# Edits to a minibinder against a clostridial DUF1492 protein

The target is a DUF1492 domain-containing protein from Clostridia.

Target sequence: MTAKEYMKQVQRLLRRIDRKQKEADALRQKLSFPKSPAYSDLPKPVSPESHTVESGVSQILSLEEEVKTAKKELEALKAVFDTAIKAVTDTEHHDILAKRYLEFKDWNQIAEEMGYSKPSCYRLHREALAGMKS

Starting binder sequence: SYQERLRKIIRERLREYREMKERSGEVPKEIKSRYMNVIFKAGMELAADGDEEGEELMKEFDVVMR

Predicted structure:
């Protein structure tokens, strides 16, 4: 599995986690504020509120279970990549790969943390990727 | 393609920076930093793809932005 293929799958999972969690959070907030802004003196809908709340809670639990599953998939994917970079014996090569591909840091942050100029960081990354393949 | 778009970004930004430096002699630090950040991010993505043309562009980046 290439670093490109790995990151593509990671980004898919992260987007799915974010989307599902935001959907659950929005529904949880809606259940906390059930009042309509229309007219306060109008009769309530004929539907029992208990059925609406129970259905909403069930949806939240389902969404949060999907998030939990996607997080497990992400950890399994990271474990595979972590195993692949264990073959990289150079400490700095391993460090740049871990920072980017396991910790998901932005490239500017990585260059800053490692104390490299941007051109030097580029070369280190190229060398580290080559070390994964050997 | 995505890779070709990244290569075009790097080429265009290097060309713009080089022209600015020729015209003015110096480029303000903040403007230089913006150019460096855009080129660096594009180059790092090309490196993940193993792009050989990106390697040559990033050698130019090293020389131009020094």
């Amino acid at each position: 599995m290439t670093a490109k293929e790995y990151m593509k799958q990671v980004q898919r999972l992260l987007r799915r986690i974010d989307r599902k969690q935001k959907e659950a959070d929005a529904l949880r907030q809606k259940l906390s504020f059930p009042k309509s802004p229309a007219y306060s003196d109008l009769p309530k809908p004929v539907s029992p509120e208990s059925h609406t709340v129970e259905s909403g809670v069930s949806q939240i639990l389902s969404l949060e279970e999907e998030v939990k599953t996607a997080k497990k998939e992400l950890e399994a994917l990271k474990a595979v990549f972590d195993t692949a970079i264990k073959a990289v014996t150079d400490t700095e090569h391993h460090d740049i790969l871990a920072k980017r591909y396991l910790e998901f840091k932005d490239w500017n942050q990585i260059a800053e943390e490692m104390g490299y100029s941007k051109p030097s960081c580029y070369r280190l990354h190229r060398e580290a990727l080559a070390g994964m393949k050997s | 393609s995505y890779q070709e778009r990244l290569r075009k970004i790097i080429r265009e930004r290097l060309r713009e920076y080089r022209e600015m430096k020729e015209r003015s002699g110096e480029v303000p630090k903040e403007i230089k930093s913006r150019y460096m950040n855009v080129i660096f991010k594009a180059g790092m993505e090309l490196a993940a793809d193993g792009d050989e043309e990106g390697e040559e562009l990033m050698k130019e980046f090293d020389v131009v932005m020094r």

All structures and binding effects described here are predicted by computation, and none is measured.

## Trial 1: Gly50→Glu + Phe61→Met

Gly50→Glu + Phe61→Met underperforms the starting design in silico. In a binder loop, Glu50 gains a salt bridge to target Lys133. On helix 3, however, Met61 touches only target Pro119, where the phenylalanine ring also covered Lys118, and binder Asp62 loses its bridge to target Arg123. These losses may outweigh the new ion pair. The starting sequence remains the working design.

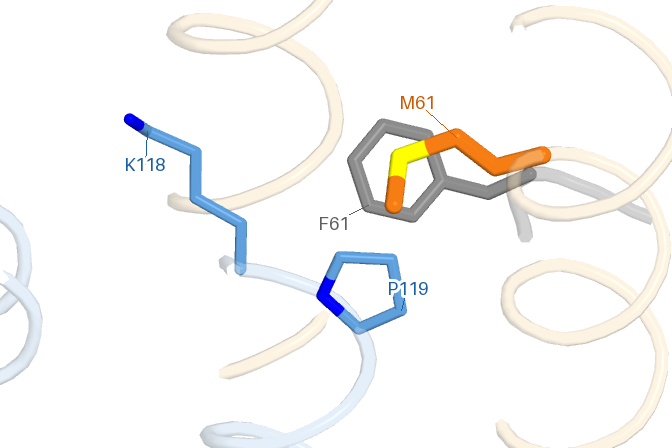
Phe61→Met beside target Lys118 and Pro119, with the old side chain gray, the new one orange and target residues blue. Throughout, dashed lines are the polar contacts of just the one model drawn; the description keeps to bonds found in a majority of the models.

## Trial 2: Phe40→Met + Met44→Glu

With Phe40→Met + Met44→Glu, predicted affinity falls sharply, and the binder cannot be placed reliably. Both original residues project from helix 2: Phe40 lies against target Trp107, Asn108, Ala111, Lys118 and Cys121, and Met44 against Trp107, Cys121, Tyr122 and His125. Removing a ring and introducing a charge probably both suit this largely nonpolar patch poorly.

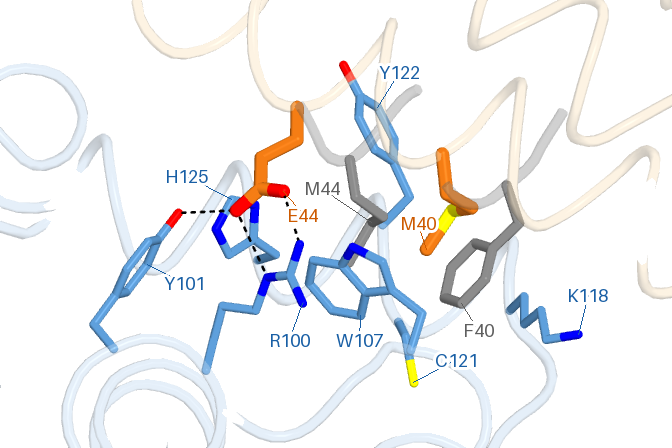
Phe40→Met + Met44→Glu among target Trp107, Lys118, Cys121, Tyr122 and His125.

## Trial 3: Ala48→Asp + Glu55→Arg

Ala48→Asp + Glu55→Arg is computed to be strongly unfavorable, leaving the binding geometry uncertain. Ala48, on helix 2, only grazes target Lys4, Tyr101, His125 and Leu129, a partly nonpolar setting that may not accommodate a carboxylate. Glu55, on helix 3, pairs with target Arg126, which an arginine would be expected to repel. Either edit could be responsible.

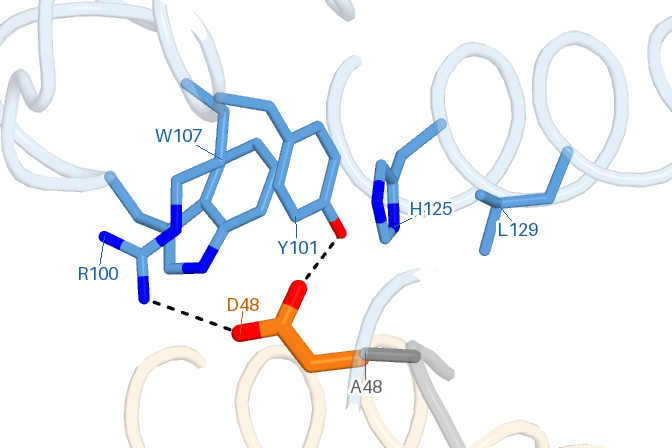
Ala48→Asp near target Tyr101, His125 and Leu129.

## Trial 4: Met36→Ala

Met36→Ala is superior by the score and enters the working design. The helix 2 methionine rests against target Lys118, which alanine scarcely reaches, so that nonpolar contact appears dispensable. Elsewhere, binder Glu55 gains a backbone hydrogen bond to target Tyr122. A small adjustment in fit is possible, but the local contacts do not explain the gain.

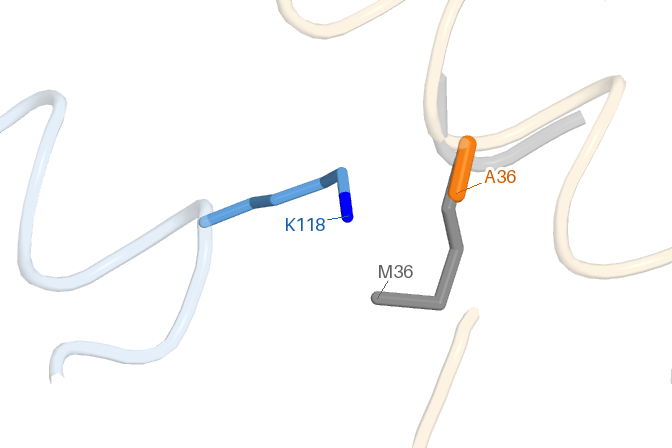
Met36→Ala next to target Lys118.

## Trial 5: Met58→Leu + Asp62→Tyr

Met58→Leu + Asp62→Tyr is predicted to be very harmful, and no dependable complex emerges. In the working design, these helix 3 residues meet a target helix, Met58 at Tyr122 and Asp62 at Pro119 and Arg123. Tyrosine cannot preserve the salt bridge to Arg123, and branched leucine may fit less readily than flexible methionine. Their separate effects are unknown.

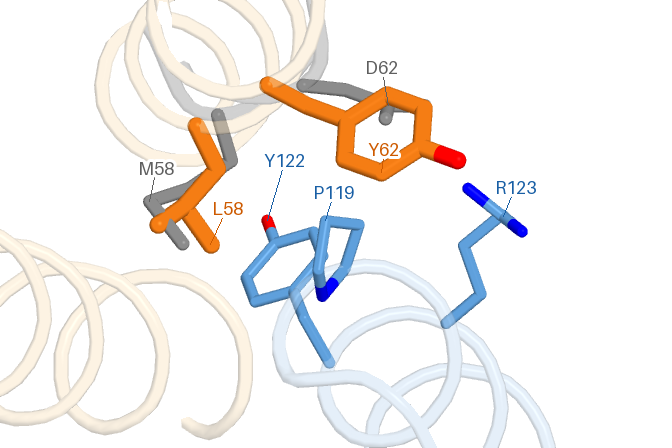
Met58→Leu + Asp62→Tyr laid onto the earlier pose, with target Pro119, Tyr122 and Arg123.

## Trial 6: Met44→Arg

Met44→Arg is far inferior by the score, with no trustworthy placement of the binder. Methionine offers an uncharged, pliable chain to target Trp107, Cys121, Tyr122 and His125. Arginine is also flexible, but its bulky, charged tip is probably costly to bury among these residues.

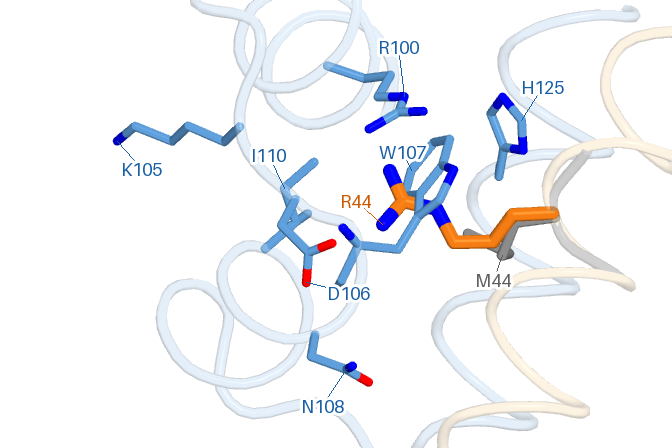
Met44→Arg superimposed on the earlier pose, near target Arg100, Trp107 and His125.

## Trial 7: Gly43→Tyr

Predicted affinity falls steeply with Gly43→Tyr, and the variant's position on the target is unresolved. Gly43, on helix 2, just brushes target Tyr122. Having no side chain may be what lets the helix approach closely, in which case a tyrosine ring would crowd the interface.

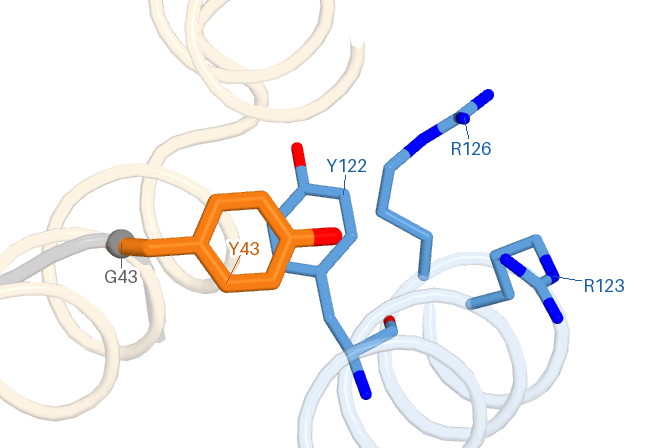
Gly43→Tyr laid onto the earlier pose, beside target Tyr122, Arg123 and Arg126.

## Trial 8: Glu55→Gln

Glu55→Gln is predicted to be harmless but brings no clear gain, so the working design keeps glutamate. Glutamine replaces the salt bridge to target Arg126 with a hydrogen bond, while still lying against it and retaining the backbone bond to target Tyr122. Binder Ala36 also gains contact with target Lys118. A neutral polar side chain of similar length apparently suffices at position 55.

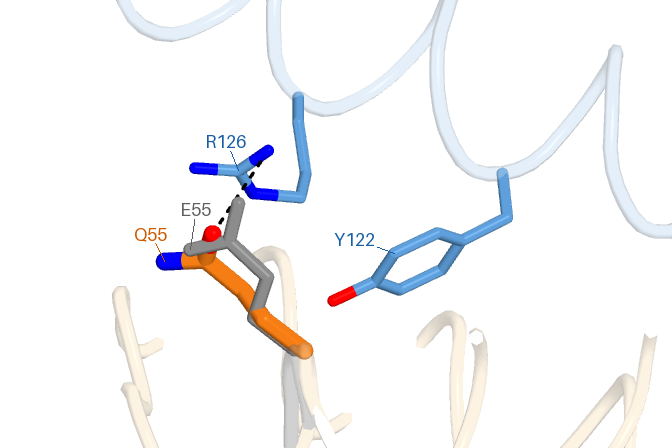
Glu55→Gln with target Tyr122 and Arg126.

## Trial 9: Asn37→Leu

Asn37→Leu underperforms severely in silico and yields no credible binding arrangement. From helix 2, Asn37 touches target Asn108 and hydrogen-bonds to Lys118. Leucine is similar in size, but its side chain cannot form that bond, which suggests that this position depends on polarity.

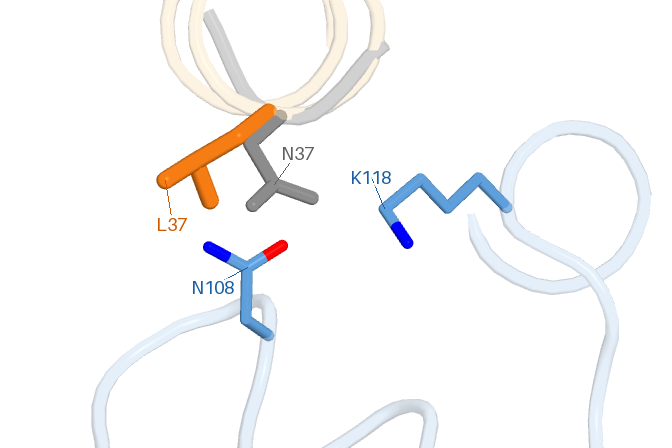
Asn37→Leu overlaid on the earlier pose, with target Asn108 and Lys118.

## Trial 10: Phe40→Arg + Asp49→Leu

Phe40→Arg + Asp49→Leu is computed to be highly unfavorable, and the complex cannot be modelled with confidence. Arginine would bring positive charge into the ring's site beside target Trp107 and Lys118. Leucine, at the end of helix 2, removes the carboxylate that pairs with target Lys4. Both are plausible costs, and the trial does not separate them.

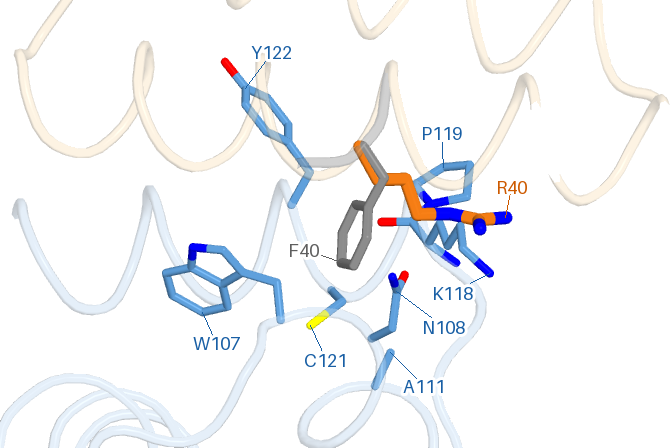
Phe40→Arg laid onto the earlier pose, among target Trp107, Ala111, Lys118 and Cys121.

## Trial 11: Met44→Glu

With Met44→Glu alone, predicted affinity falls a long way, and no reliable pose is found. This edit could thus have been enough to cause the drop in trial 2. Since both glutamate and arginine fare poorly, the surface formed by target Trp107, Cys121, Tyr122 and His125 seems to require an uncharged partner.

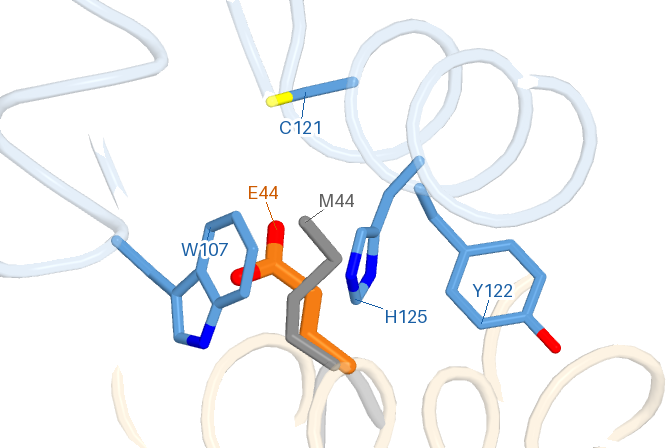
Met44→Glu superimposed on the earlier pose, against target Trp107, Cys121, Tyr122 and His125.

## Trial 12: Met44→Arg + Asp62→Trp

Met44→Arg + Asp62→Trp is greatly inferior by the score, and the binder is modelled on a different part of the target. Arg44 now contacts target Leu31 and Pro34 and pairs with Glu49. Trp62 meets target Arg28, Ser32 and Ile60, where Asp62 had engaged Pro119 and Arg123. These new contacts probably reflect displacement from the original site, and they do not make up for its loss.

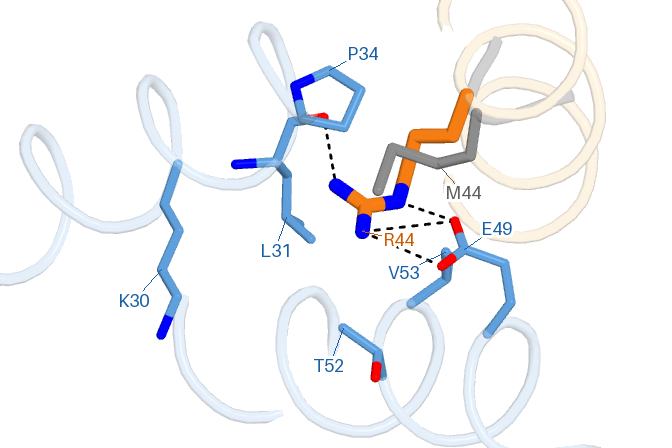
Met44→Arg with the old binder laid onto the new pose, near target Leu31, Pro34 and Glu49.

## Trial 13: Tyr2→Glu + Ala36→Glu

Predicted affinity rises with Tyr2→Glu + Ala36→Glu, and both edits join the working design. Glancing contacts become salt bridges, from Glu2 on helix 1 to target Lys4 and from Glu36 to target Lys118. Binder Ala48 also settles against Lys4 with a hydrogen bond between backbones, while binder Glu45 loses a bridge to target Arg100. Matching the lysines with acids is a likely explanation, although neither edit can be credited alone.

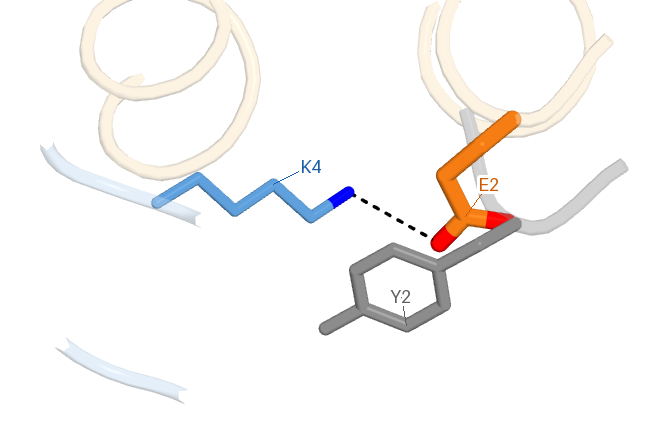
Tyr2→Glu beside target Lys4.

## Trial 14: Phe40→Met

Phe40→Met underperforms the new working design in silico by a wide margin. Methionine still reaches target Trp107 and Lys118 but no longer Ala111 or Cys121. Binder Glu36 gains packing against Lys118, yet Glu2 loses its salt bridge and Glu55 its backbone hydrogen bond. Hydrophobicity alone seems insufficient here: the broad ring may fill the site in a way that also steadies distant contacts.

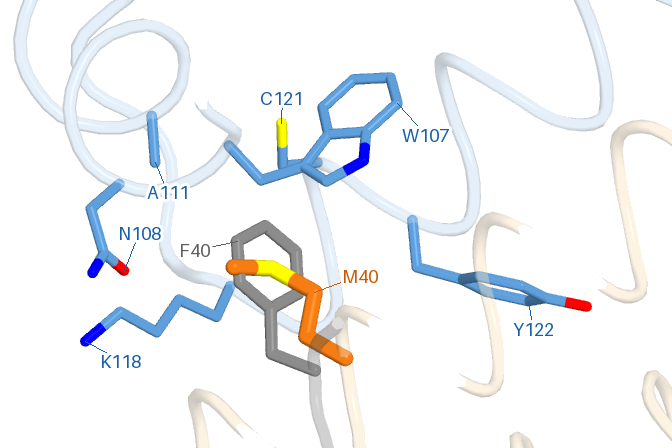
Phe40→Met among target Trp107, Ala111, Lys118 and Cys121.

## Trial 15: Met44→Glu + Ala48→Ile

Met44→Glu + Ala48→Ile is predicted to be severely harmful. Glu44 finds polar partners in target Gln11, Arg100, Tyr101 and Trp107 but leaves Cys121, Tyr122 and His125. Ile48 touches target Lys4, Met7, Lys8 and Leu129, without alanine's backbone hydrogen bonds to Ala3 and Lys4. The binder also loses the Glu2 salt bridge, the Asn37 hydrogen bond and Phe40's contact with target Ala111. Because Met44→Glu is already costly alone, the effect of isoleucine remains uncertain.

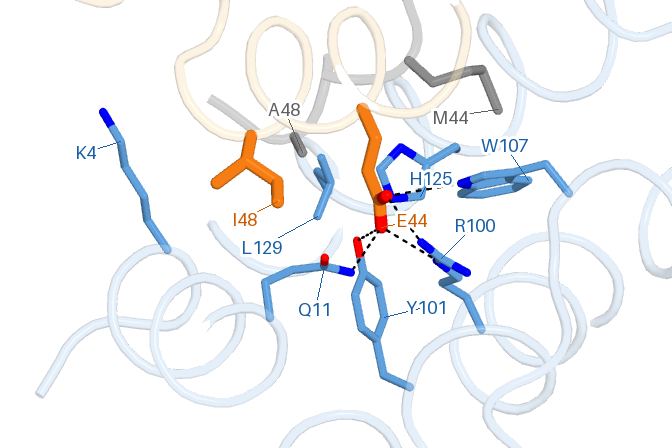
Met44→Glu + Ala48→Ile with target Lys4, Gln11, Arg100, Tyr101, Trp107 and Leu129.

## Trial 16: Phe40→Ile + Glu55→Asp

Phe40→Ile + Glu55→Asp is computed to be unfavorable. Ile40 contacts target Lys118 and Pro119, giving up Trp107, Ala111 and Cys121. The shorter Asp55 still touches target Arg126 but loses both that salt bridge and the backbone bond to Tyr122. Binder Phe61 and Asp62 also slip away from target Lys118 and Pro119, respectively. Reduced reach at either edited position could underlie the decline.

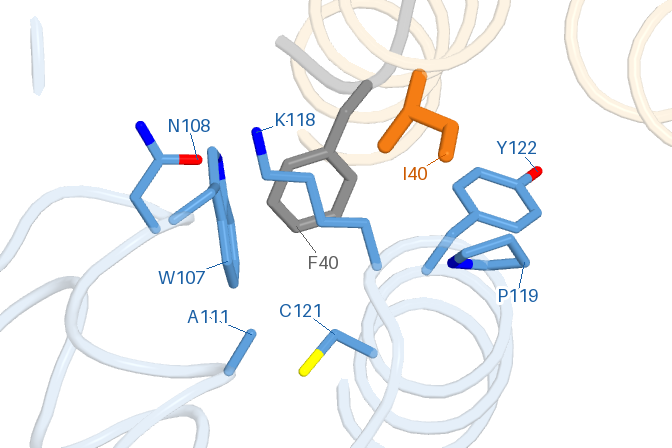
Phe40→Ile near target Trp107, Ala111, Lys118, Pro119 and Cys121.

## Trial 17: Glu45→Asp

Glu45→Asp leaves predicted affinity essentially unchanged and is not carried forward. On helix 2, Glu45 forms a salt bridge to target Lys4, whereas aspartate only skims Lys4, Arg100 and Trp107. The bridge may be redundant, since binder Glu2 and Asp49 engage the same lysine.

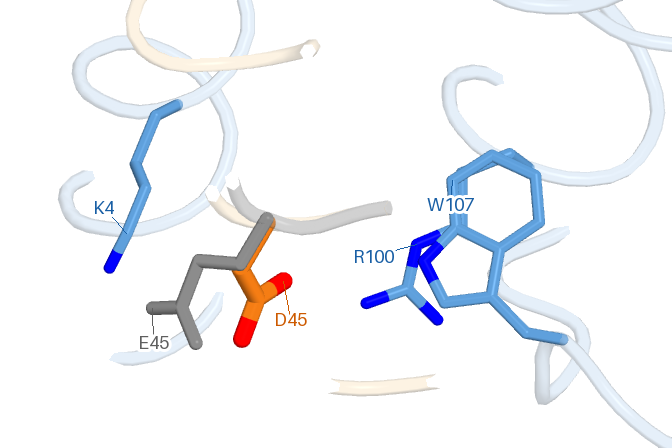
Glu45→Asp near target Lys4, Arg100 and Trp107.

## The final design: Tyr2→Glu + Met36→Glu

The best design overall comes from trial 13, with position 36 having passed through alanine to glutamate. It is far superior to the starting design by the score, and its interface is predicted with confidence.

Final binder sequence: SEQERLRKIIRERLREYREMKERSGEVPKEIKSRYENVIFKAGMELAADGDEEGEELMKEFDVVMR

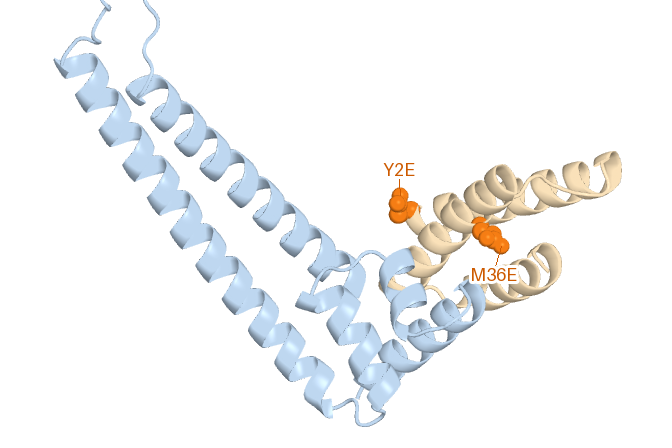
The final complex, with the target pale blue, the binder pale orange and the side chains from Tyr2→Glu + Met36→Glu as orange spheres.

## What the predictions favor

The predictions favor a nonpolar center on binder helix 2, with a phenylalanine ring at position 40 against target Trp107, Ala111, Lys118 and Cys121, and methionine at 44 against Trp107, Cys121, Tyr122 and His125. Binder Ala47, Met58 and Phe61 extend this surface over target Tyr122, Lys118 and Pro119, though none is tested alone. Small residues appear to suit the close approaches: glycine at 43 and, less certainly, alanine at 48.

Around this center, the preferred side chains are acidic or polar and face the target's basic residues. Binder Glu2 and Asp49 meet Lys4, Glu36 and Asn37 meet Lys118, and Asp62 meets Arg123. Position 55 can reach target Arg126 with either glutamate or glutamine, and position 45 tolerates either acid.

The clearest things to avoid are a charge at 44, methionine in place of the ring at 40, bulk at 43 and a nonpolar replacement for Asn37. In these predictions, new polar contacts do not compensate for disrupting the nonpolar center.